Editing a nanobody against a Gilliamella pentapeptide repeat protein

The target is a pentapeptide repeat-containing protein from Gilliamella: MDICKINEILKKHKIWLTSNGKNGCQIELDADLSYSKIVGADLRCASLDDSNLTNAKLSYTNLKGAELGFCNLEWAELCYTNLESVNLSFSNLKNADLRYANLSHANLYRAVLQSANLRGADLRYADLSETDLRDVDLS

The starting binder is a nanobody, numbered sequentially along its chain: QVQLQESGGGLVQPGGSLRLSCAASGSVSSISYMGWYRQAPGKQRELVAAISRRSNTDYADSVKGRFTISRDNAKNTVYLQMNSLKPEDTAVYYCTAQLRFERDLYWGQGTQVTVSS

Co-folded model of the target and the binder:
């Protein structure tokens, strides 16, 4: 997906958020967004289930309440990201950089977090049932 | 709201096969994934398989290579093909659905699968 299309989708979503759903268009897509640069975007309540987000640059984004189930987020950059109450169930976050991310209340059921960097992340009340946490730094 | 209707359970000999079906109705466009859980007597419910709208799958280790989950999006129906059945597969099998932006799963009524030794 090219950058012009991504920017238009983000703009419509922001309008949807700020108008309480009256205008704009909520993000509802399952796309190849690998290597995308979506730094600092407002993605609250976006539906991105089944998306390819490998190597995506998502640091400083607001993903609160977003649906990210069955996503591939391997090697994604998610530093300082608001992931509060996000649904990441069944998602691949292997080698993802999640330093200082807010994952409080996140659904990580059966997610793969092997070798992910979670230094400084907030995981209070997250569902980590059956999550693969091999080689994770949780300090 | 969704409603889930299961079928296909029964009694089978070890090494046999069964196919479970689950039809979803109601707010089906809001479903993010469907799946199957099972509960054997005296045990906790456990995931068997899950399938996303794009047919990405996840399987419990105990059923990999023997069970296959699939879906027919036109019928909003999910199937569980169970091959090489073992006595330890004996359980009530529940269809489930997760709706986007909801925390709790929706559950079917369950169907009994019995594998005689």
């Amino acid at each position: 997906m090219d950058i012009c299309k991504i920017n238009e989708i983000l703009k419509k979503h922001k309008i949807w958020l700020t108008s309480n759903g009256k205008n704009g268009c909520q993000i509802e897509l399952d796309a190849d967004l690998s290597y995308s640069k979506i730094v600092g975007a407002d993605l609250r309540c976006a539906s991105l289930d089944d998306s390819n987000l490998t190597n995506a640059k998502l640091s400083y984004t607001n993903l609160k309440g977003a649906e990210l189930g069955f996503c591939n987020l391997e090697w994604a950059e998610l530093c300082y990201t608001n992931l509060e109450s996000v649904n990441l169930s069944f998602s691949n976050l292997k080698n993802a950089d999640l330093r200082y991310a807010n994952l409080s209340h996140a659904n990580l059921y059966r997610a793969v977090l092997q070798s992910a960097n979670l230094r400084g992340a907030d995981l209070r009340y997250a569902d980590l049932s059956e999550t693969d946490l091999r080689d994770v730094d949780l300090s | 709201q969704v409603q889930l209707q299961e079928s296909g359970g029964g009694l089978v000999q070890p090494g046999g096969s069964l196919r479970l079906s689950c039809a979803a109705s109601g707010s089906v466009s809001s479903i993010s994934y469907m799946g199957w859980y099972r509960q054997a007597p005296g045990k906790q419910r456990e995931l068997v398989a899950a399938i996303s709208r794009r047919s990405n799958t996840d399987y419990a280790d105990s059923v990999k290579g023997r069970f296959t989950i699939s879906r027919d999006n036109a019928k909003n129906t999910v199937y569980l093909q169970m091959n090489s059945l073992k006595p330890e597969d004996t359980a009530v099998y529940y269809c489930t659905a997760q709706l986007r932006f909801e925390r709790d799963l929706y559950w079917g009524q369950g169907t009994q699968v019995t594998v005689s030794s």

Every structure and outcome here comes from computational prediction, with nothing measured in an assay.

In CDR2, binder R54 forms a salt bridge with target D30, hydrogen-bonds to its backbone and touches target D50. After R54->A, does predicted binding go down?

Result: No, it goes up, and this variant becomes the incumbent, the design that further edits build on. Alanine keeps only the D50 contact, while binder R100 gains a salt bridge with target E28, which may offset the lost one.

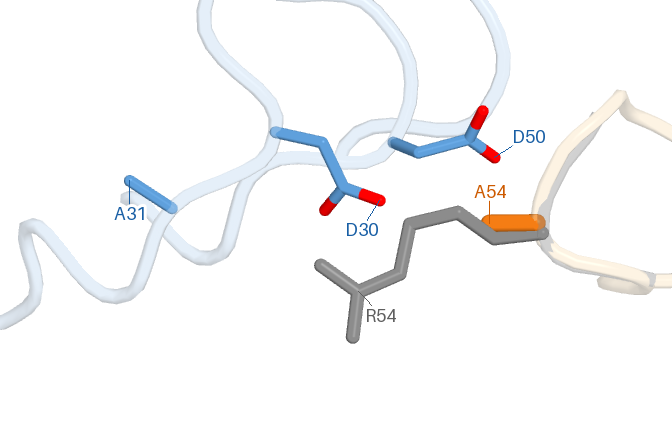
R54->A beside target D30 and D50, with the old side chain gray, the new one orange and target residues blue. Throughout, dashed lines are the polar contacts of just the one model drawn; a bond that most other predictions lack is treated as absent in the text.

Binder Y33 rests on target F70 and F90, binder D58 touches F90 and pairs with target R110, binder Q98 has no steady contact, and binder R100 pairs with target E28. Is binding lost with Y33->I/D58->N/Q98->H/R100->K?

Result: No, a gain is predicted, and all four edits carry forward. I33 and N58 each touch both phenylalanines, N58 hydrogen-bonds to R110, H98 bonds to target E67 and N87, and K100 lies against E67. The histidine's bonds may help, but no edit is tested alone.

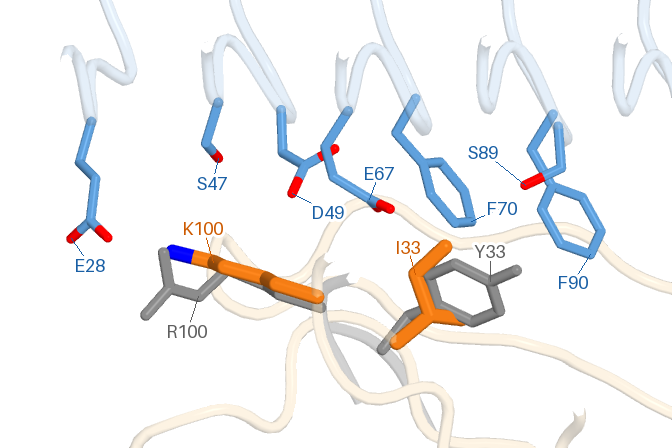
Y33->I and R100->K with target E28, E67, F70 and F90.

Binder I33 and N58 now share target F70 and F90. Would I33->S/N58->H bind better or worse than the incumbent?

Result: Worse, by prediction. Serine only grazes F70, histidine keeps target F90 and R110 but leaves F70, and binder Y59 loses its backbone bond to R110. Thinner cover over the aromatic pair is a likely cause.

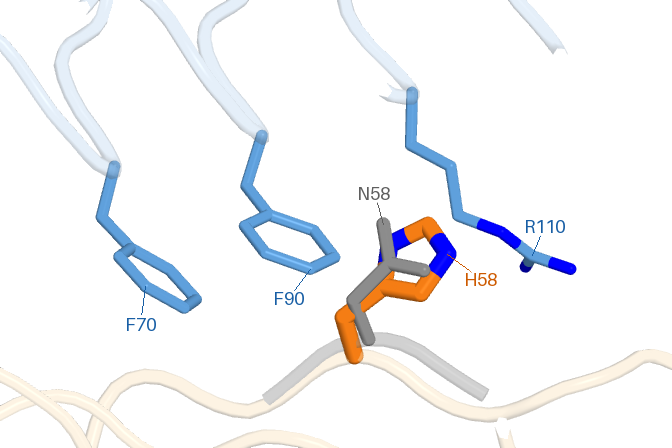
N58->H with target F70, F90 and R110.

Binder I33 and A50 touch target F90, while binder H98 and F101 engage target E67. Does I33->R/A50->W/H98->Q/F101->K raise, lower or preserve binding?

Result: It lowers predicted binding sharply. The nanobody cannot be placed reliably, so no contacts are available to single out a cause.

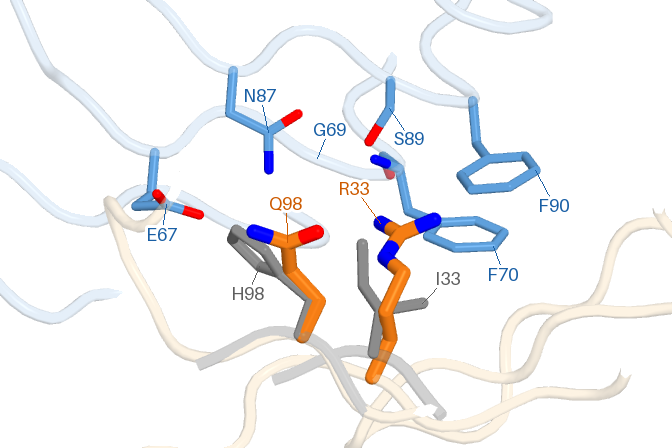
I33->R and H98->Q laid onto the earlier design's pose, near target E67, F70, N87 and F90.

In CDR3, binder F101 lies against target Q26, C45, A46 and E67, its backbone bonding to E67. After F101->K alone, does predicted binding go down?

Result: Yes, a long way. Lysine retains only C45 and the backbone bond, and binder H98 stops packing against E67. This patch seems to prefer a broad ring to a flexible charged chain.

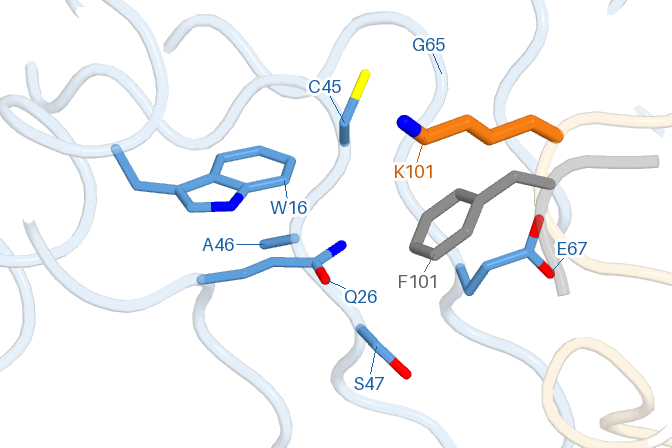
F101->K with target Q26, C45, A46 and E67.

Binder S32 brushes target D49 and E67, and binder A50 touches target F90. Is binding lost with S32->H/A50->V?

Result: No, it is predicted to hold, and the incumbent stays. Histidine reaches target D49, D50 and G69, bonding to D50, and valine adds target F70. Binder K100 gains a bond to target S47, but binder H98 loses its packing on E67, so the changes may cancel.

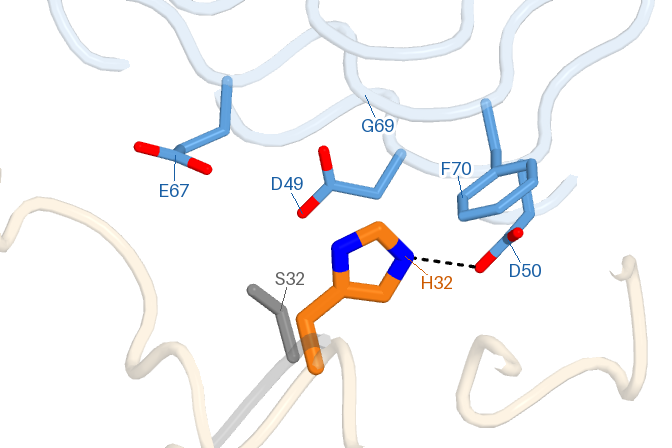
S32->H with target D49, D50, E67 and G69.

Binder I33 covers the target's aromatic pair, binder S52 and A54 meet target D50, and the backbone of binder Y59 bonds to target R110. Would I33->D/S52->A/A54->P/Y59->A bind better or worse than the incumbent?

Result: Far worse in the prediction, with no trustworthy placement. A charge beside the rings or the loss of serine's hydroxyl could be costly, but the effects cannot be separated.

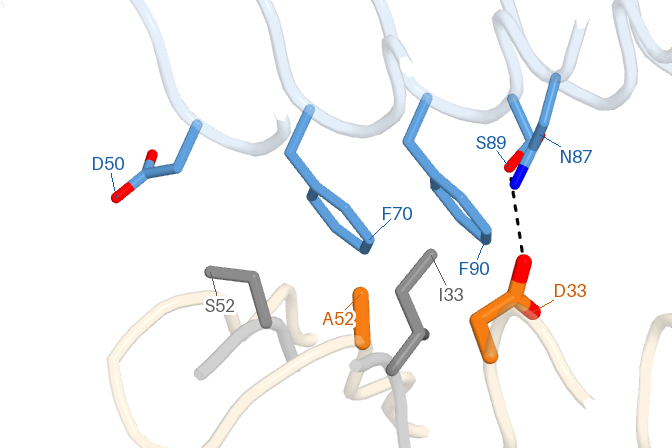
I33->D and S52->A with target D50, F70 and F90.

Neither binder S30 in CDR1 nor binder L99 in CDR3 touches the target steadily. Does S30->R/L99->V raise, lower or preserve binding?

Result: It raises predicted binding, and both edits join the incumbent. Arginine hydrogen-bonds to target Q26 and forms a salt bridge with target E28, binder K100 bonds to target S47, and valine makes no steady contact. The new charge pair is a plausible reason, though valine could act indirectly.

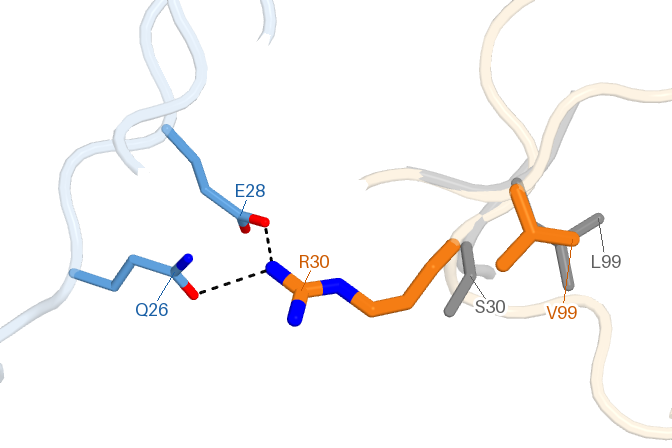
S30->R and L99->V with target Q26 and E28.

Binder S52 and N56 each hydrogen-bond to target D50 and lean on target F70. After S52->K/N56->R, does predicted binding go down?

Result: Yes, steeply, although lysine forms a salt bridge with target D49 and arginine with D50. Binder A54 loses its D50 contact, suggesting that the long chains disturb a close fit.

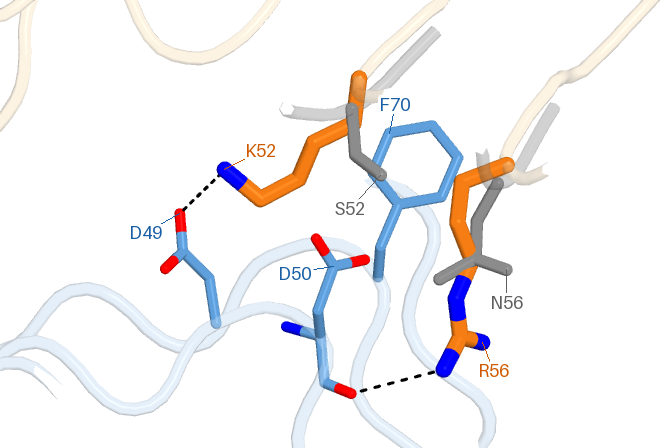
S52->K and N56->R with target D49, D50 and F70.

Return to binder F101, resting on target Q26, C45, A46 and E67. Is binding lost with F101->W?

Result: No, predicted binding is preserved, and phenylalanine stays. Tryptophan keeps those contacts, adds target E28 and S47, and bonds to the backbones of target C45 and G65. A large aromatic ring apparently suffices, with the extra contacts adding little.

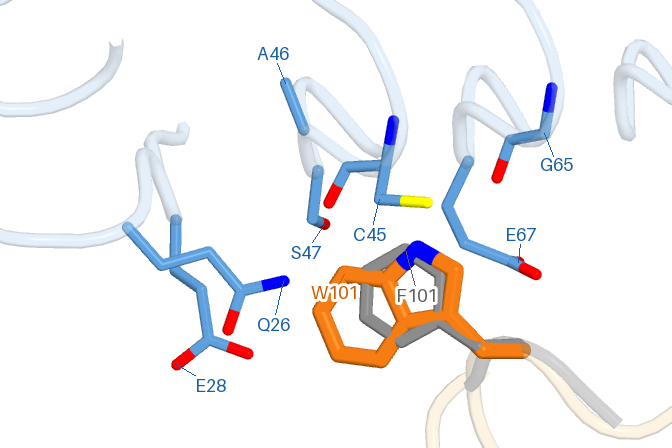
F101->W with target Q26, E28, C45, S47, G65 and E67.

Binder N56 bonds to target D50, and binder F101 covers the patch around target C45. Would N56->W/F101->N bind better or worse than the incumbent?

Result: Much worse, as computed, and the binding geometry is uncertain. Added bulk at 56, the missing ring at 101, or both could be responsible.

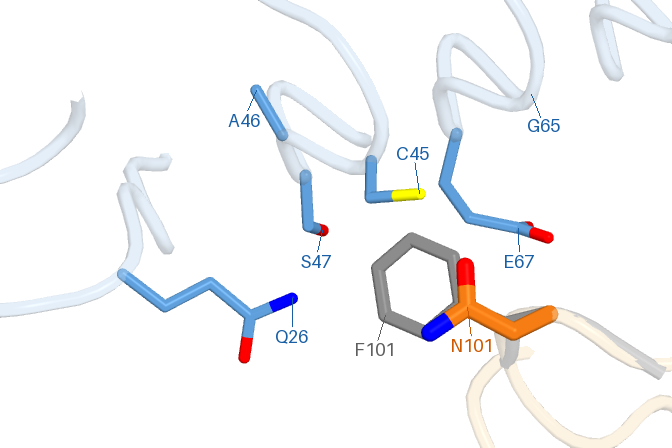
F101->N laid onto the earlier design's pose, near target Q26, C45, A46 and E67.

In CDR1, binder I33 spans target F70 and F90. Does I33->V raise, lower or preserve binding?

Result: It preserves predicted binding, and isoleucine stays. Valine touches only F70, and binder L47 loses contact with target Y109. A slightly smaller hydrophobic side chain seems adequate here.

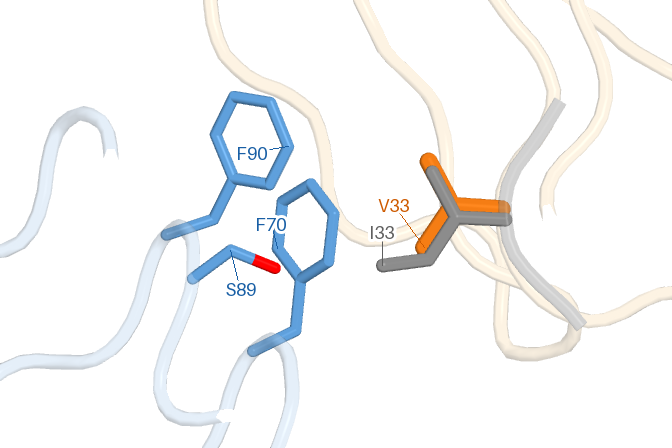
I33->V with target F70, S89 and F90.

Binder S52 sits against target F70 while bonding to target D50. After S52->Q, does predicted binding go down?

Result: Yes, by a wide margin. Glutamine touches both residues but loses the hydrogen bond, and binder L47 leaves target Y109. Serine's short reach probably puts its hydroxyl where a longer polar chain cannot fit as well.

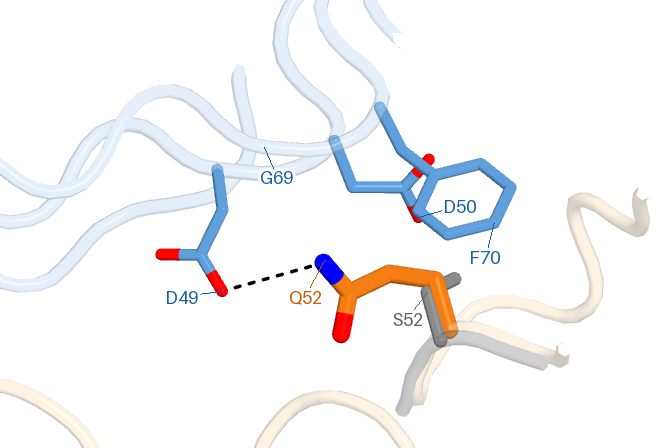
S52->Q with target D49, D50 and F70.

Binder A50 touches target F90, and binder Y59 bonds through its backbone to target R110. Is binding lost with A50->V/Y59->L?

Result: No, it is expected to stay level, and neither edit is kept. Valine adds target F70, and leucine retains the R110 bond, presumably because that bond needs no particular side chain.

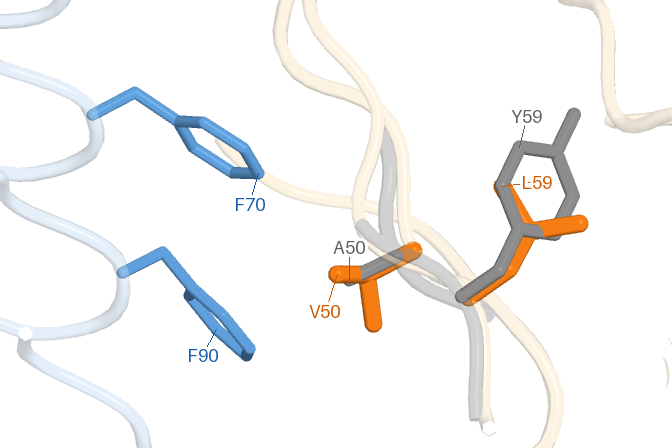
A50->V and Y59->L with target F70 and F90.

Binder I51 only skims target F70, whereas binder F101 contacts target Q26, C45, A46 and E67. Would I51->K/F101->H bind better or worse than the incumbent?

Result: Worse, as modelled. Lysine still skims F70. Histidine bonds to the backbones of target C45 and G65 but packs only against C45, and binder R30 loses its bond to Q26. The smaller ring may cover too little, though lysine could share the blame.

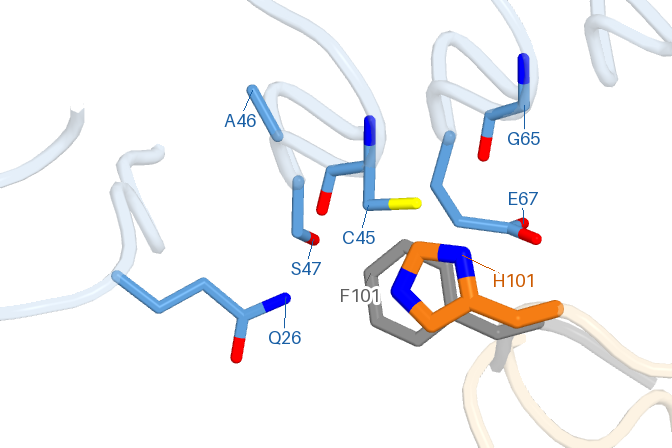
F101->H with target Q26, C45, G65 and E67.

Consider binder S52 again, with its hydrogen bond to the acidic target D50. Does S52->R raise, lower or preserve binding?

Result: It greatly lowers predicted binding. Arginine forms a salt bridge with D50, binder R53 pairs with target D30 and D50, and binder N56 gains packing on D50 as binder A54 loses it. The added contacts do not explain the drop; as with lysine and glutamine, size may be the problem.

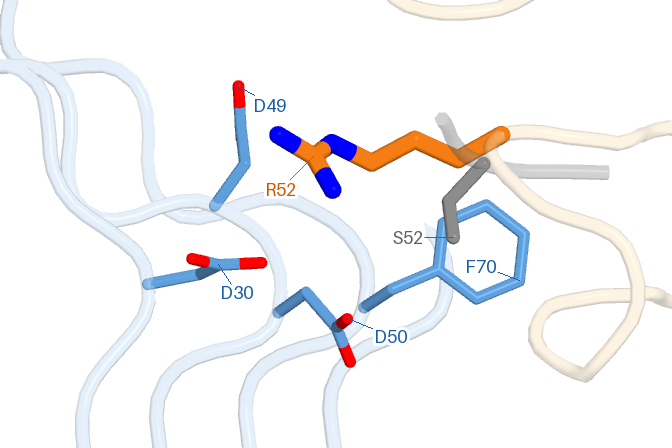
S52->R with target D30, D49, D50 and F70.

Binder S32 and I51 make only glancing contacts, binder N58 meets target F70, F90 and R110, and binder F101 covers the patch around target C45. After S32->L/I51->Y/N58->A/F101->L, does predicted binding go down?

Result: Yes, severely, and no dependable arrangement emerges. Replacing two well-connected side chains may be the cause, but there are no contacts to confirm it.

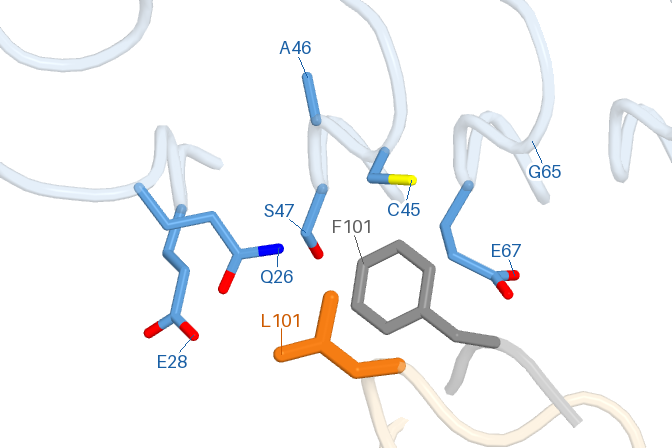
F101->L with target Q26, C45, A46 and E67.

The best design carries S30->R/Y33->I/R54->A/D58->N/Q98->H/L99->V/R100->K. It has a confidently modelled interface and is predicted to bind far better than the start.

Its sequence is: QVQLQESGGGLVQPGGSLRLSCAASGSVSRISIMGWYRQAPGKQRELVAAISRASNTNYADSVKGRFTISRDNAKNTVYLQMNSLKPEDTAVYYCTAHVKFERDLYWGQGTQVTVSS

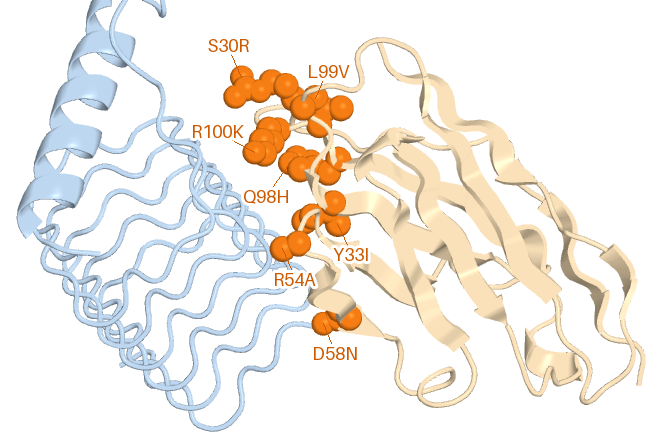
The final complex, with the target pale blue, the binder pale orange and side chains that differ from the start as orange spheres.

What, then, does this target want? The predictions favor a large aromatic residue, phenylalanine or tryptophan, at binder position 101, and a small hydrogen-bonding serine at 52, which joins binder N56 at target D50. Over target F70 and F90 they favor modest hydrophobic side chains, isoleucine or valine at binder 33 and alanine or valine at 50, alongside binder L47.

They also favor a set of polar contacts, though these arrive in combined edits: binder R30 and K100 at target E28, binder H98 at target E67 and N87, and binder N58 at target R110. They disfavor long side chains at 52, lysine at 101 and, less certainly, smaller residues there. Nor do they reward every salt bridge to this acidic surface: arginine at binder 52 or 54 makes one, yet the smaller residue is predicted to bind better.